Biochemist: Our starting design is a nanobody against a DUF2653 domain-containing protein.

The target is: METIKISEQELINALCIYIAEKRQVGPEEVLVELMYDDDYGFSAEVEVNGRQQILIQANLIEALRLLLDREYNVNPFAARLQLELDDEEGIYALAKFNNSDD

The nanobody is: EVQVVESGGGLVQPGGSLRLSCAASGFSLSTKKYLLGWYRQAPGNQHERVAIIFGSDTTMYPDSVKGRFTISRDNAKNTGYLQMNSLKSEDTAVYYCAASPFKGEDLSYWGQGTQVTVSS

Modelled complex:
Amino acid sequence: METIKISEQELINALCIYIAEKRQVGPEEVLVELMYDDDYGFSAEVEVNGRQQILIQANLIEALRLLLDREYNVNPFAARLQLELDDEEGIYALAKFNNSDD
Amino acid sequence: EVQVVESGGGLVQPGGSLRLSCAASGFSLSTKKYLLGWYRQAPGNQHERVAIIFGSDTTMYPDSVKGRFTISRDNAKNTGYLQMNSLKSEDTAVYYCAASPFKGEDLSYWGQGTQVTVSS
């Protein structure tokens, strides 16, 4: 298999963990809302203890690489990461790996 | 220095309307470097986003206010607005506008808030 699909809920959870580590709080303390705009691309609004910031697409990619490393136990830099928007599935990600290896 | 200041809150009856203003300084609302949003907080609750507008004019609303609230901006006055129609008692809250840098790791700039009370 050359593609891992990362659901909207998994992406949200990955962002919670990513921010929790940066802010040294529990993941349950992090609020995340994903966003998309044709000009701005994919982004997320995050809030910790009343303090808000916007994560840009590069931040979303960093969180996804952390997820791949820790939960999927794959080389996170061997994947091409692609964010997608779907009316039914929401904002999700694909991790695409080159060529089958033994 | 980036600042936003809210105004326009008050007491209204259910079914009424209010228009909130968000005067911005230290940045231009026409720039793509910032997003403008409206948030509210009732006692004992966390902030709830009720509207956001991108520099592209894309808007987003939660279901609780969709169709009743409209975010807009007037670039000539460097002022954002929240038009609130068909107000309900559950809309009672302190309303804040926030300027959010579209740049990772920078915190949003919040106003001091304006009280909206919907009561018969």

How does it sit?

Structural biologist: Structures and binding outcomes here are all computed, not measured. Numbering runs sequentially along each chain, without an antibody scheme. The nanobody lies across the target's strands. CDR1 and CDR2 meet target Met35, Asp37, Asp39 and Tyr40, CDR3 covers Gln52 and Ile54, and the framework reaches Glu33, Glu45 and Glu47.

Biochemist: That design is our incumbent. Its CDR2 Phe54 rests on target Met35, Asp37 and Tyr40, while CDR3 Ser100 hydrogen-bonds to Gln52 and touches Ile54. What's the verdict on Phe54Trp with Ser100Thr?

Structural biologist: Unfavourable, with weaker predicted binding. No reliable pose emerges. Both mutations add bulk, so crowding is plausible.

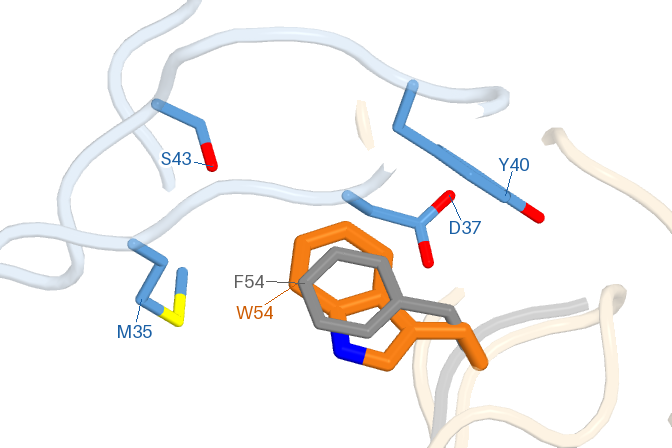
Phe54Trp, with the old side chain gray, the new one orange, and target Met35, Asp37, Tyr40 and Ser43 blue. In every panel, a dashed line is a polar contact in that particular model; the text counts only contacts that most of the models share.

Biochemist: CDR1 Leu35 lies against target Tyr40 and Ile54, and CDR2 Thr58 hydrogen-bonds to Asp37. Does the Leu35Phe, Thr58Lys candidate retain less affinity than the incumbent?

Structural biologist: Yes, far less, by prediction. Its placement is uncertain. The ring may not fit, or lysine may be too long to replace threonine's hydrogen bond.

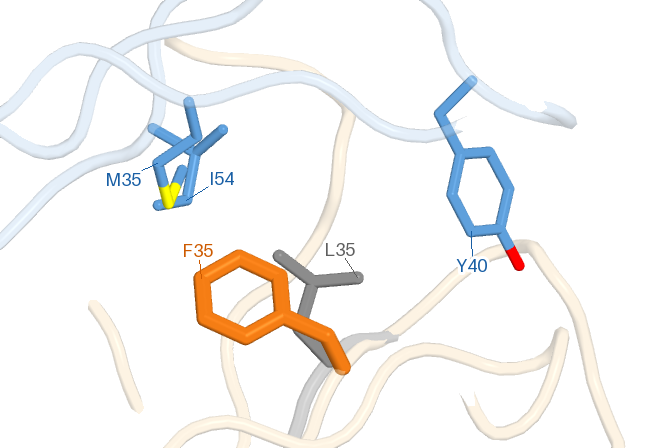
Leu35Phe beside target Met35, Tyr40 and Ile54.

Biochemist: CDR1 Lys32 forms a salt bridge with target Asp39, and both touches Tyr40 and makes a backbone hydrogen bond to it. CDR3 Glu105 grazes target Gln53. Would you estimate that Lys32Val with Glu105Gln strengthens, weakens or preserves binding?

Structural biologist: Weakens it greatly, by this estimate. The new contacts are unclear. I suspect the lost salt bridge, though neither mutation is isolated.

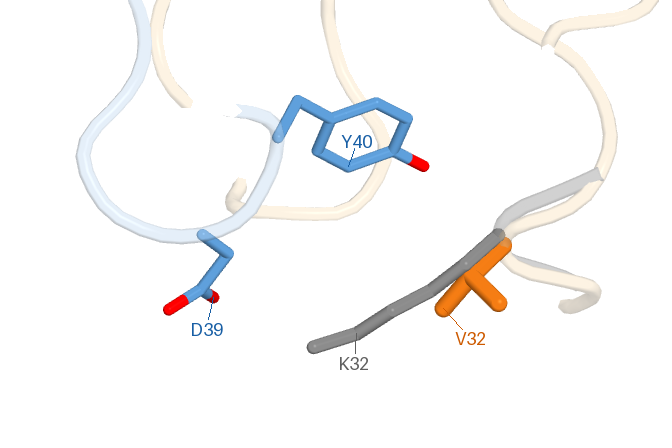
Lys32Val overlaid on the incumbent's pose, near target Asp39 and Tyr40.

Biochemist: In CDR3, Leu107 leans on target Arg51, and Ser108 holds Gln52 through backbone and side-chain hydrogen bonds. Does Leu107Ala with Ser108Arg help or hurt?

Structural biologist: It's predicted to hurt badly, leaving no settled pose. Alanine probably sacrifices packing, while arginine may disrupt the backbone pairing.

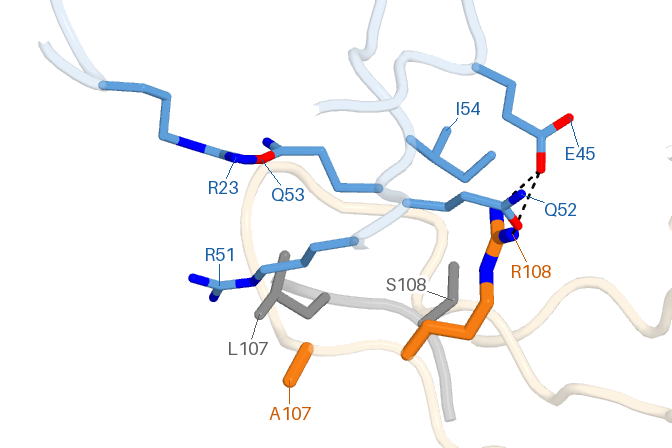
Leu107Ala and Ser108Arg, with target residues including Arg51, Gln52 and Gln53.

Biochemist: CDR3 Phe102 nestles among target Tyr40, Ser43, Ile54 and Ile56. If the binder carried Phe102Thr, would binding get stronger?

Structural biologist: No, it's expected to weaken sharply. The complex can't be placed reliably. Small, polar threonine presumably cannot cover this largely hydrophobic patch.

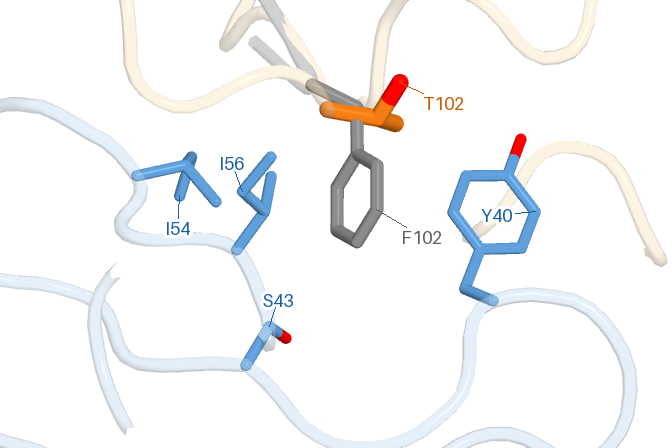
Phe102Thr overlaid on the incumbent's pose, among target Tyr40, Ser43, Ile54 and Ile56.

Biochemist: Back to binder Ser108, paired with target Gln52. What's the verdict on Ser108Asn?

Structural biologist: Unfavourable: computed binding weakens, and the pose is uncertain. Asparagine can also hydrogen-bond, so serine's small size may be what matters where the backbones meet.

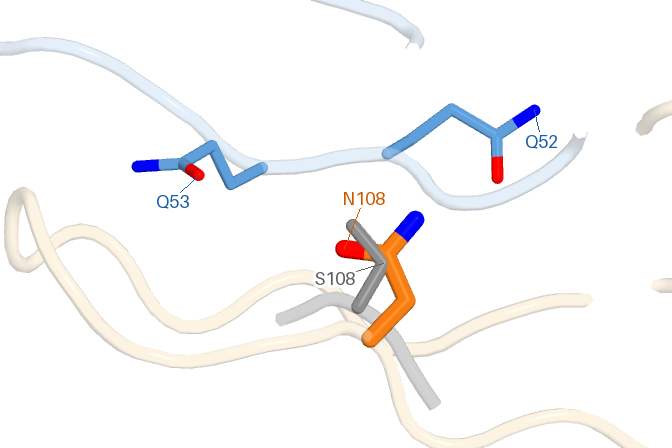
Ser108Asn beside target Gln52 and Gln53.

Biochemist: Binder Lys32 pairs with target Asp39, and binder Phe102 covers the hydrophobic patch. Does Lys32His with Phe102Thr retain less affinity?

Structural biologist: Yes, predicted affinity falls steeply, with no dependable pose. Phe102Thr does that alone, so histidine's effect can't be read.

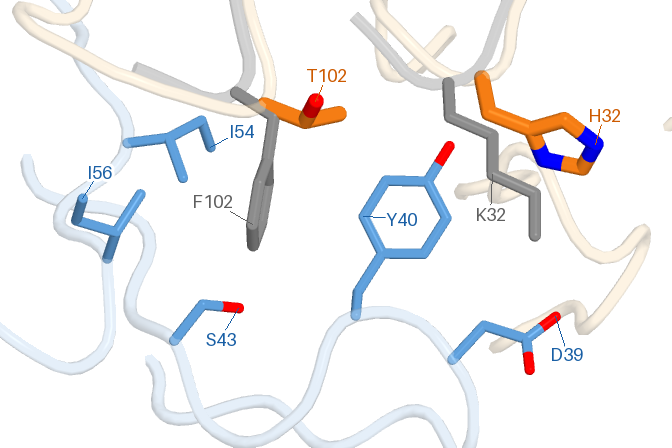
Lys32His and Phe102Thr overlaid on the incumbent's pose, near target Asp39, Tyr40, Ile54 and Ile56.

Biochemist: What's your estimate for Phe54Trp alone, enlarging the ring on target Met35, Asp37 and Tyr40?

Structural biologist: It weakens binding, by this estimate, even without Ser100Thr. The geometry is unresolved, but the indole may be too large for that space.

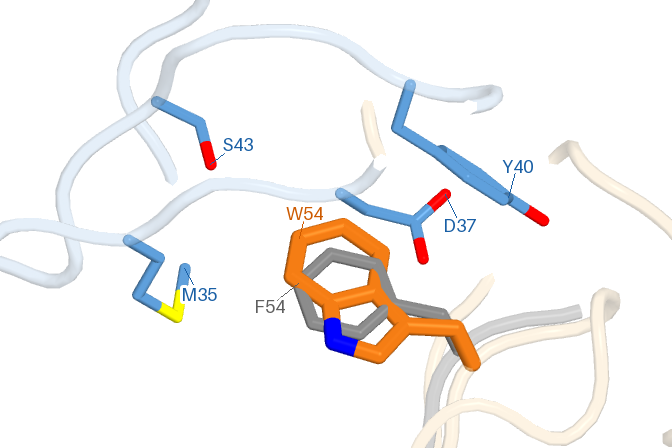
Phe54Trp beside target Met35, Asp37, Tyr40 and Ser43.

Biochemist: CDR2 Ser56 hydrogen-bonds to target Asp37 and touches Asp39, while CDR3 Lys103 brushes Ile54 and Ile56. Does Ser56Asp with Lys103Val help or hurt?

Structural biologist: It hurts severely in the prediction, which finds no convincing arrangement. Repulsion from the two target aspartates seems likely, though valine may contribute.

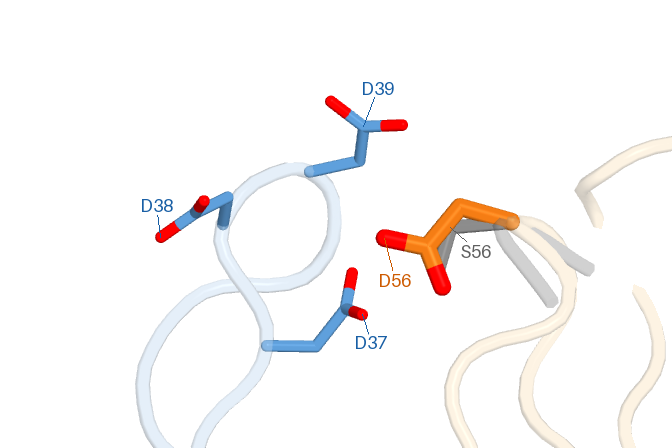
Ser56Asp overlaid on the incumbent's pose, near target Asp37, Asp38 and Asp39.

Biochemist: Binder Leu35 contacts target Tyr40 and Ile54, and binder Glu105 skims Gln53. Would Leu35Trp with Glu105Phe bind more strongly?

Structural biologist: No, modelled binding is much weaker, with no clear pose. Both candidates with a ring at binder position 35 fare poorly, suggesting limited room, but each carries another mutation.

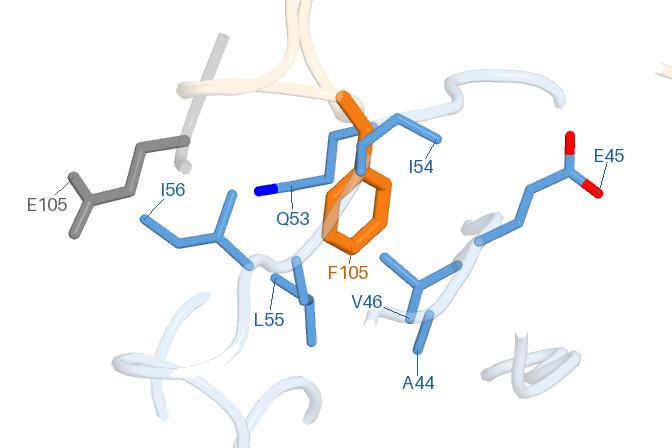
Glu105Phe overlaid on the incumbent's pose, near target Gln53, Ile54 and Leu55.

Biochemist: CDR2 Met60 rests on target Met35, and binder Ser100 meets Gln52 and Ile54. What's the verdict on Met60Tyr with Ser100Lys?

Structural biologist: Favourable: predicted binding improves, and this becomes the incumbent. Tyr60 keeps the Met35 contact and hydrogen-bonds to target Tyr36's backbone. Lys100 still touches Ile54 and forms a salt bridge with target Glu45. Together these apparently outweigh hydrogen bonds lost from binder Lys32, Tyr39 and His47.

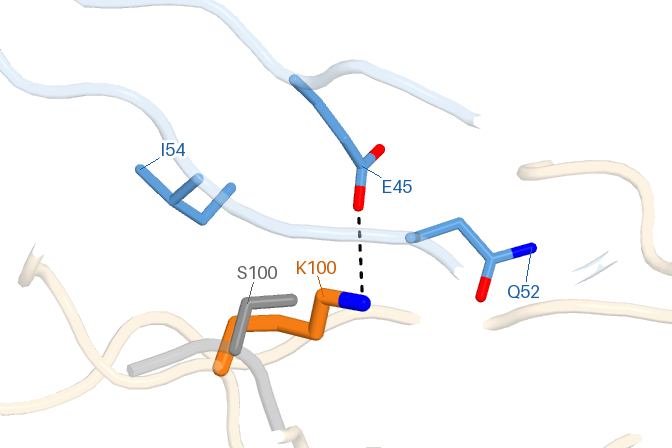
Ser100Lys beside target Glu45, Gln52 and Ile54.

Biochemist: Binder Tyr60 now holds target Met35 and Tyr36, while binder Lys103 hardly reaches Ile54 and Ile56. Does Tyr60Lys with Lys103Thr retain less affinity?

Structural biologist: No, it's predicted to hold much more, so both mutations carry forward. Lys60 only grazes Met35, and Thr103 stays peripheral. Elsewhere, binder Gly104 gains a backbone pairing with target Ile54, and two starting contacts return: binder Arg49 with target Glu33, and binder Ser56 with target Asp39. Lysine may suit the acidic surroundings, or threonine may help CDR3 settle.

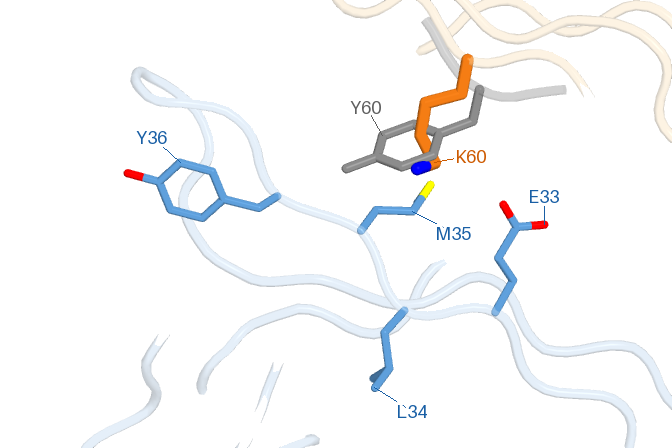
Tyr60Lys beside target Glu33, Leu34, Met35 and Tyr36.

Biochemist: CDR2 Gly55 hydrogen-bonds through its backbone to target Tyr40, and binder Lys100 engages Glu45 and Ile54. What's your estimate for Gly55Met with Lys100Trp?

Structural biologist: Much weaker binding, by this estimate, and no trustworthy pose. Tryptophan cannot keep the salt bridge, and replacing glycine may strain CDR2.

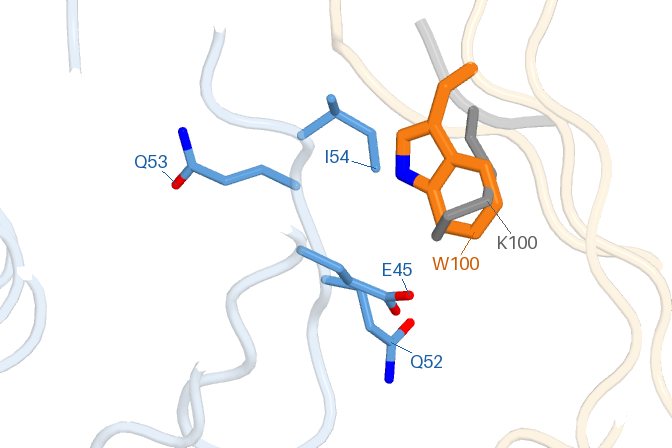
Lys100Trp overlaid on the incumbent's pose, near target Glu45, Gln52 and Ile54.

Biochemist: Binder Lys60 lightly touches target Met35, as CDR3 Pro101 does Ile54. Does Lys60Tyr with Pro101Ile help or hurt?

Structural biologist: It hurts predicted binding greatly. Tyr60 recovers its Met35 and Tyr36 contacts, but Ile101 finds no consistent partner and the pose shifts. The binder loses Lys100's salt bridge, plus backbone hydrogen bonds from Gly55 to target Tyr40 and Gly104 to target Gln53. Proline may brace CDR3, although restoring tyrosine could also be costly.

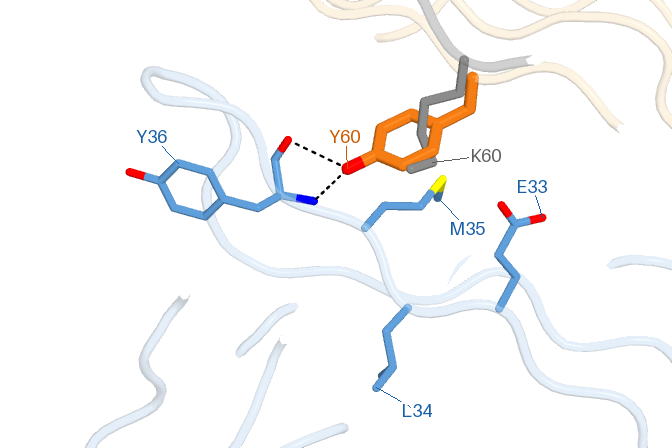
Lys60Tyr beside target Glu33, Leu34, Met35 and Tyr36.

Biochemist: Binder Thr103 just brushes target Ile54 and Ile56. With Thr103Asp, would binding get stronger?

Structural biologist: Yes, it's predicted to, making this the incumbent. Asp103 touches the same residues just as lightly, and binder Gly104 loses its hydrogen bond to target Gln53, so the contacts don't explain the gain.

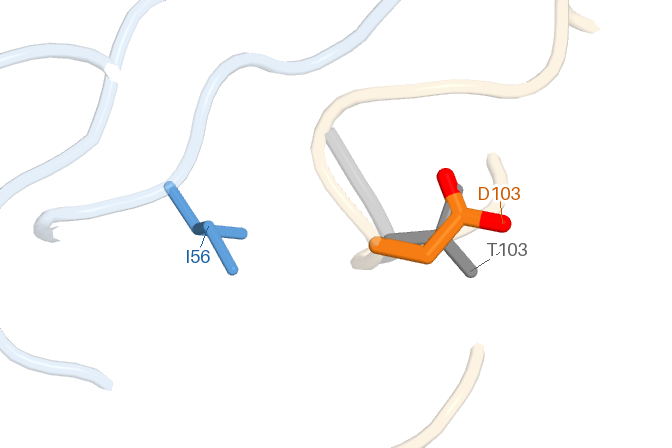
Thr103Asp beside target Ile56.

Biochemist: Binder Phe54 still rests on target Met35, Asp37 and Tyr40, and binder Phe102 on target Tyr40, Ser43, Ile54 and Ile56. What's the verdict on Phe54Leu with Phe102Leu?

Structural biologist: Unfavourable, with far weaker predicted binding and no well-defined pose, so the incumbent stays. Leucine is hydrophobic too, but may lack the broad, flat surface needed at one or both sites.

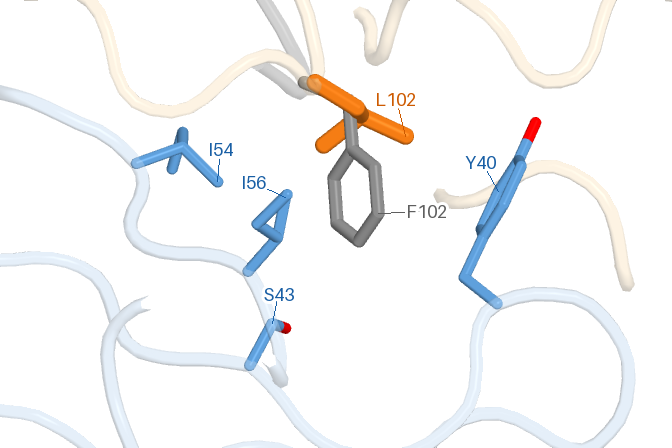
Phe102Leu among target Tyr40, Ser43, Ile54 and Ile56.

Biochemist: Which candidate ranks best overall?

Structural biologist: The Thr103Asp candidate. It carries Met60Lys, Ser100Lys and Lys103Asp relative to the start, with far better predicted binding and a confidently modelled interface.

Its sequence is: EVQVVESGGGLVQPGGSLRLSCAASGFSLSTKKYLLGWYRQAPGNQHERVAIIFGSDTTKYPDSVKGRFTISRDNAKNTGYLQMNSLKSEDTAVYYCAAKPFDGEDLSYWGQGTQVTVSS

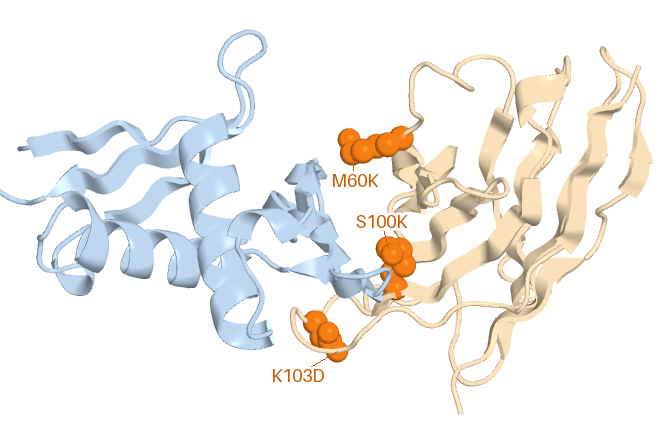
The final complex, with the target pale blue, the binder pale orange, and side chains differing from the start as orange spheres.

Biochemist: So what does this target want from a binder?

Structural biologist: The predictions favour well-fitted hydrophobic side chains, binder Leu35, Phe54 and Phe102, over target Met35, Tyr40, Ile54 and Ile56. They favour positive charges, binder Arg49 and Lys100, facing the target's glutamates, and small hydroxyl residues, binder Ser56 and Thr58, at target Asp37. Along the target strand bearing Gln52 and Ile54, they favour backbone pairing through the binder's small Ser108 and Gly104, with framework Tyr39 and Trp110 against Gln52. Lysine at binder position 60 and aspartate at 103 accompany the best result, for less certain reasons.

They argue against enlarging binder Phe54 or Ser108, or making Phe102 small and polar. More tentatively, since these mutations come in pairs, they disfavour bulk at binder positions 35 and 55, an acid at 56, leucine at 54 and 102, and giving up Lys32, Lys100 or Pro101.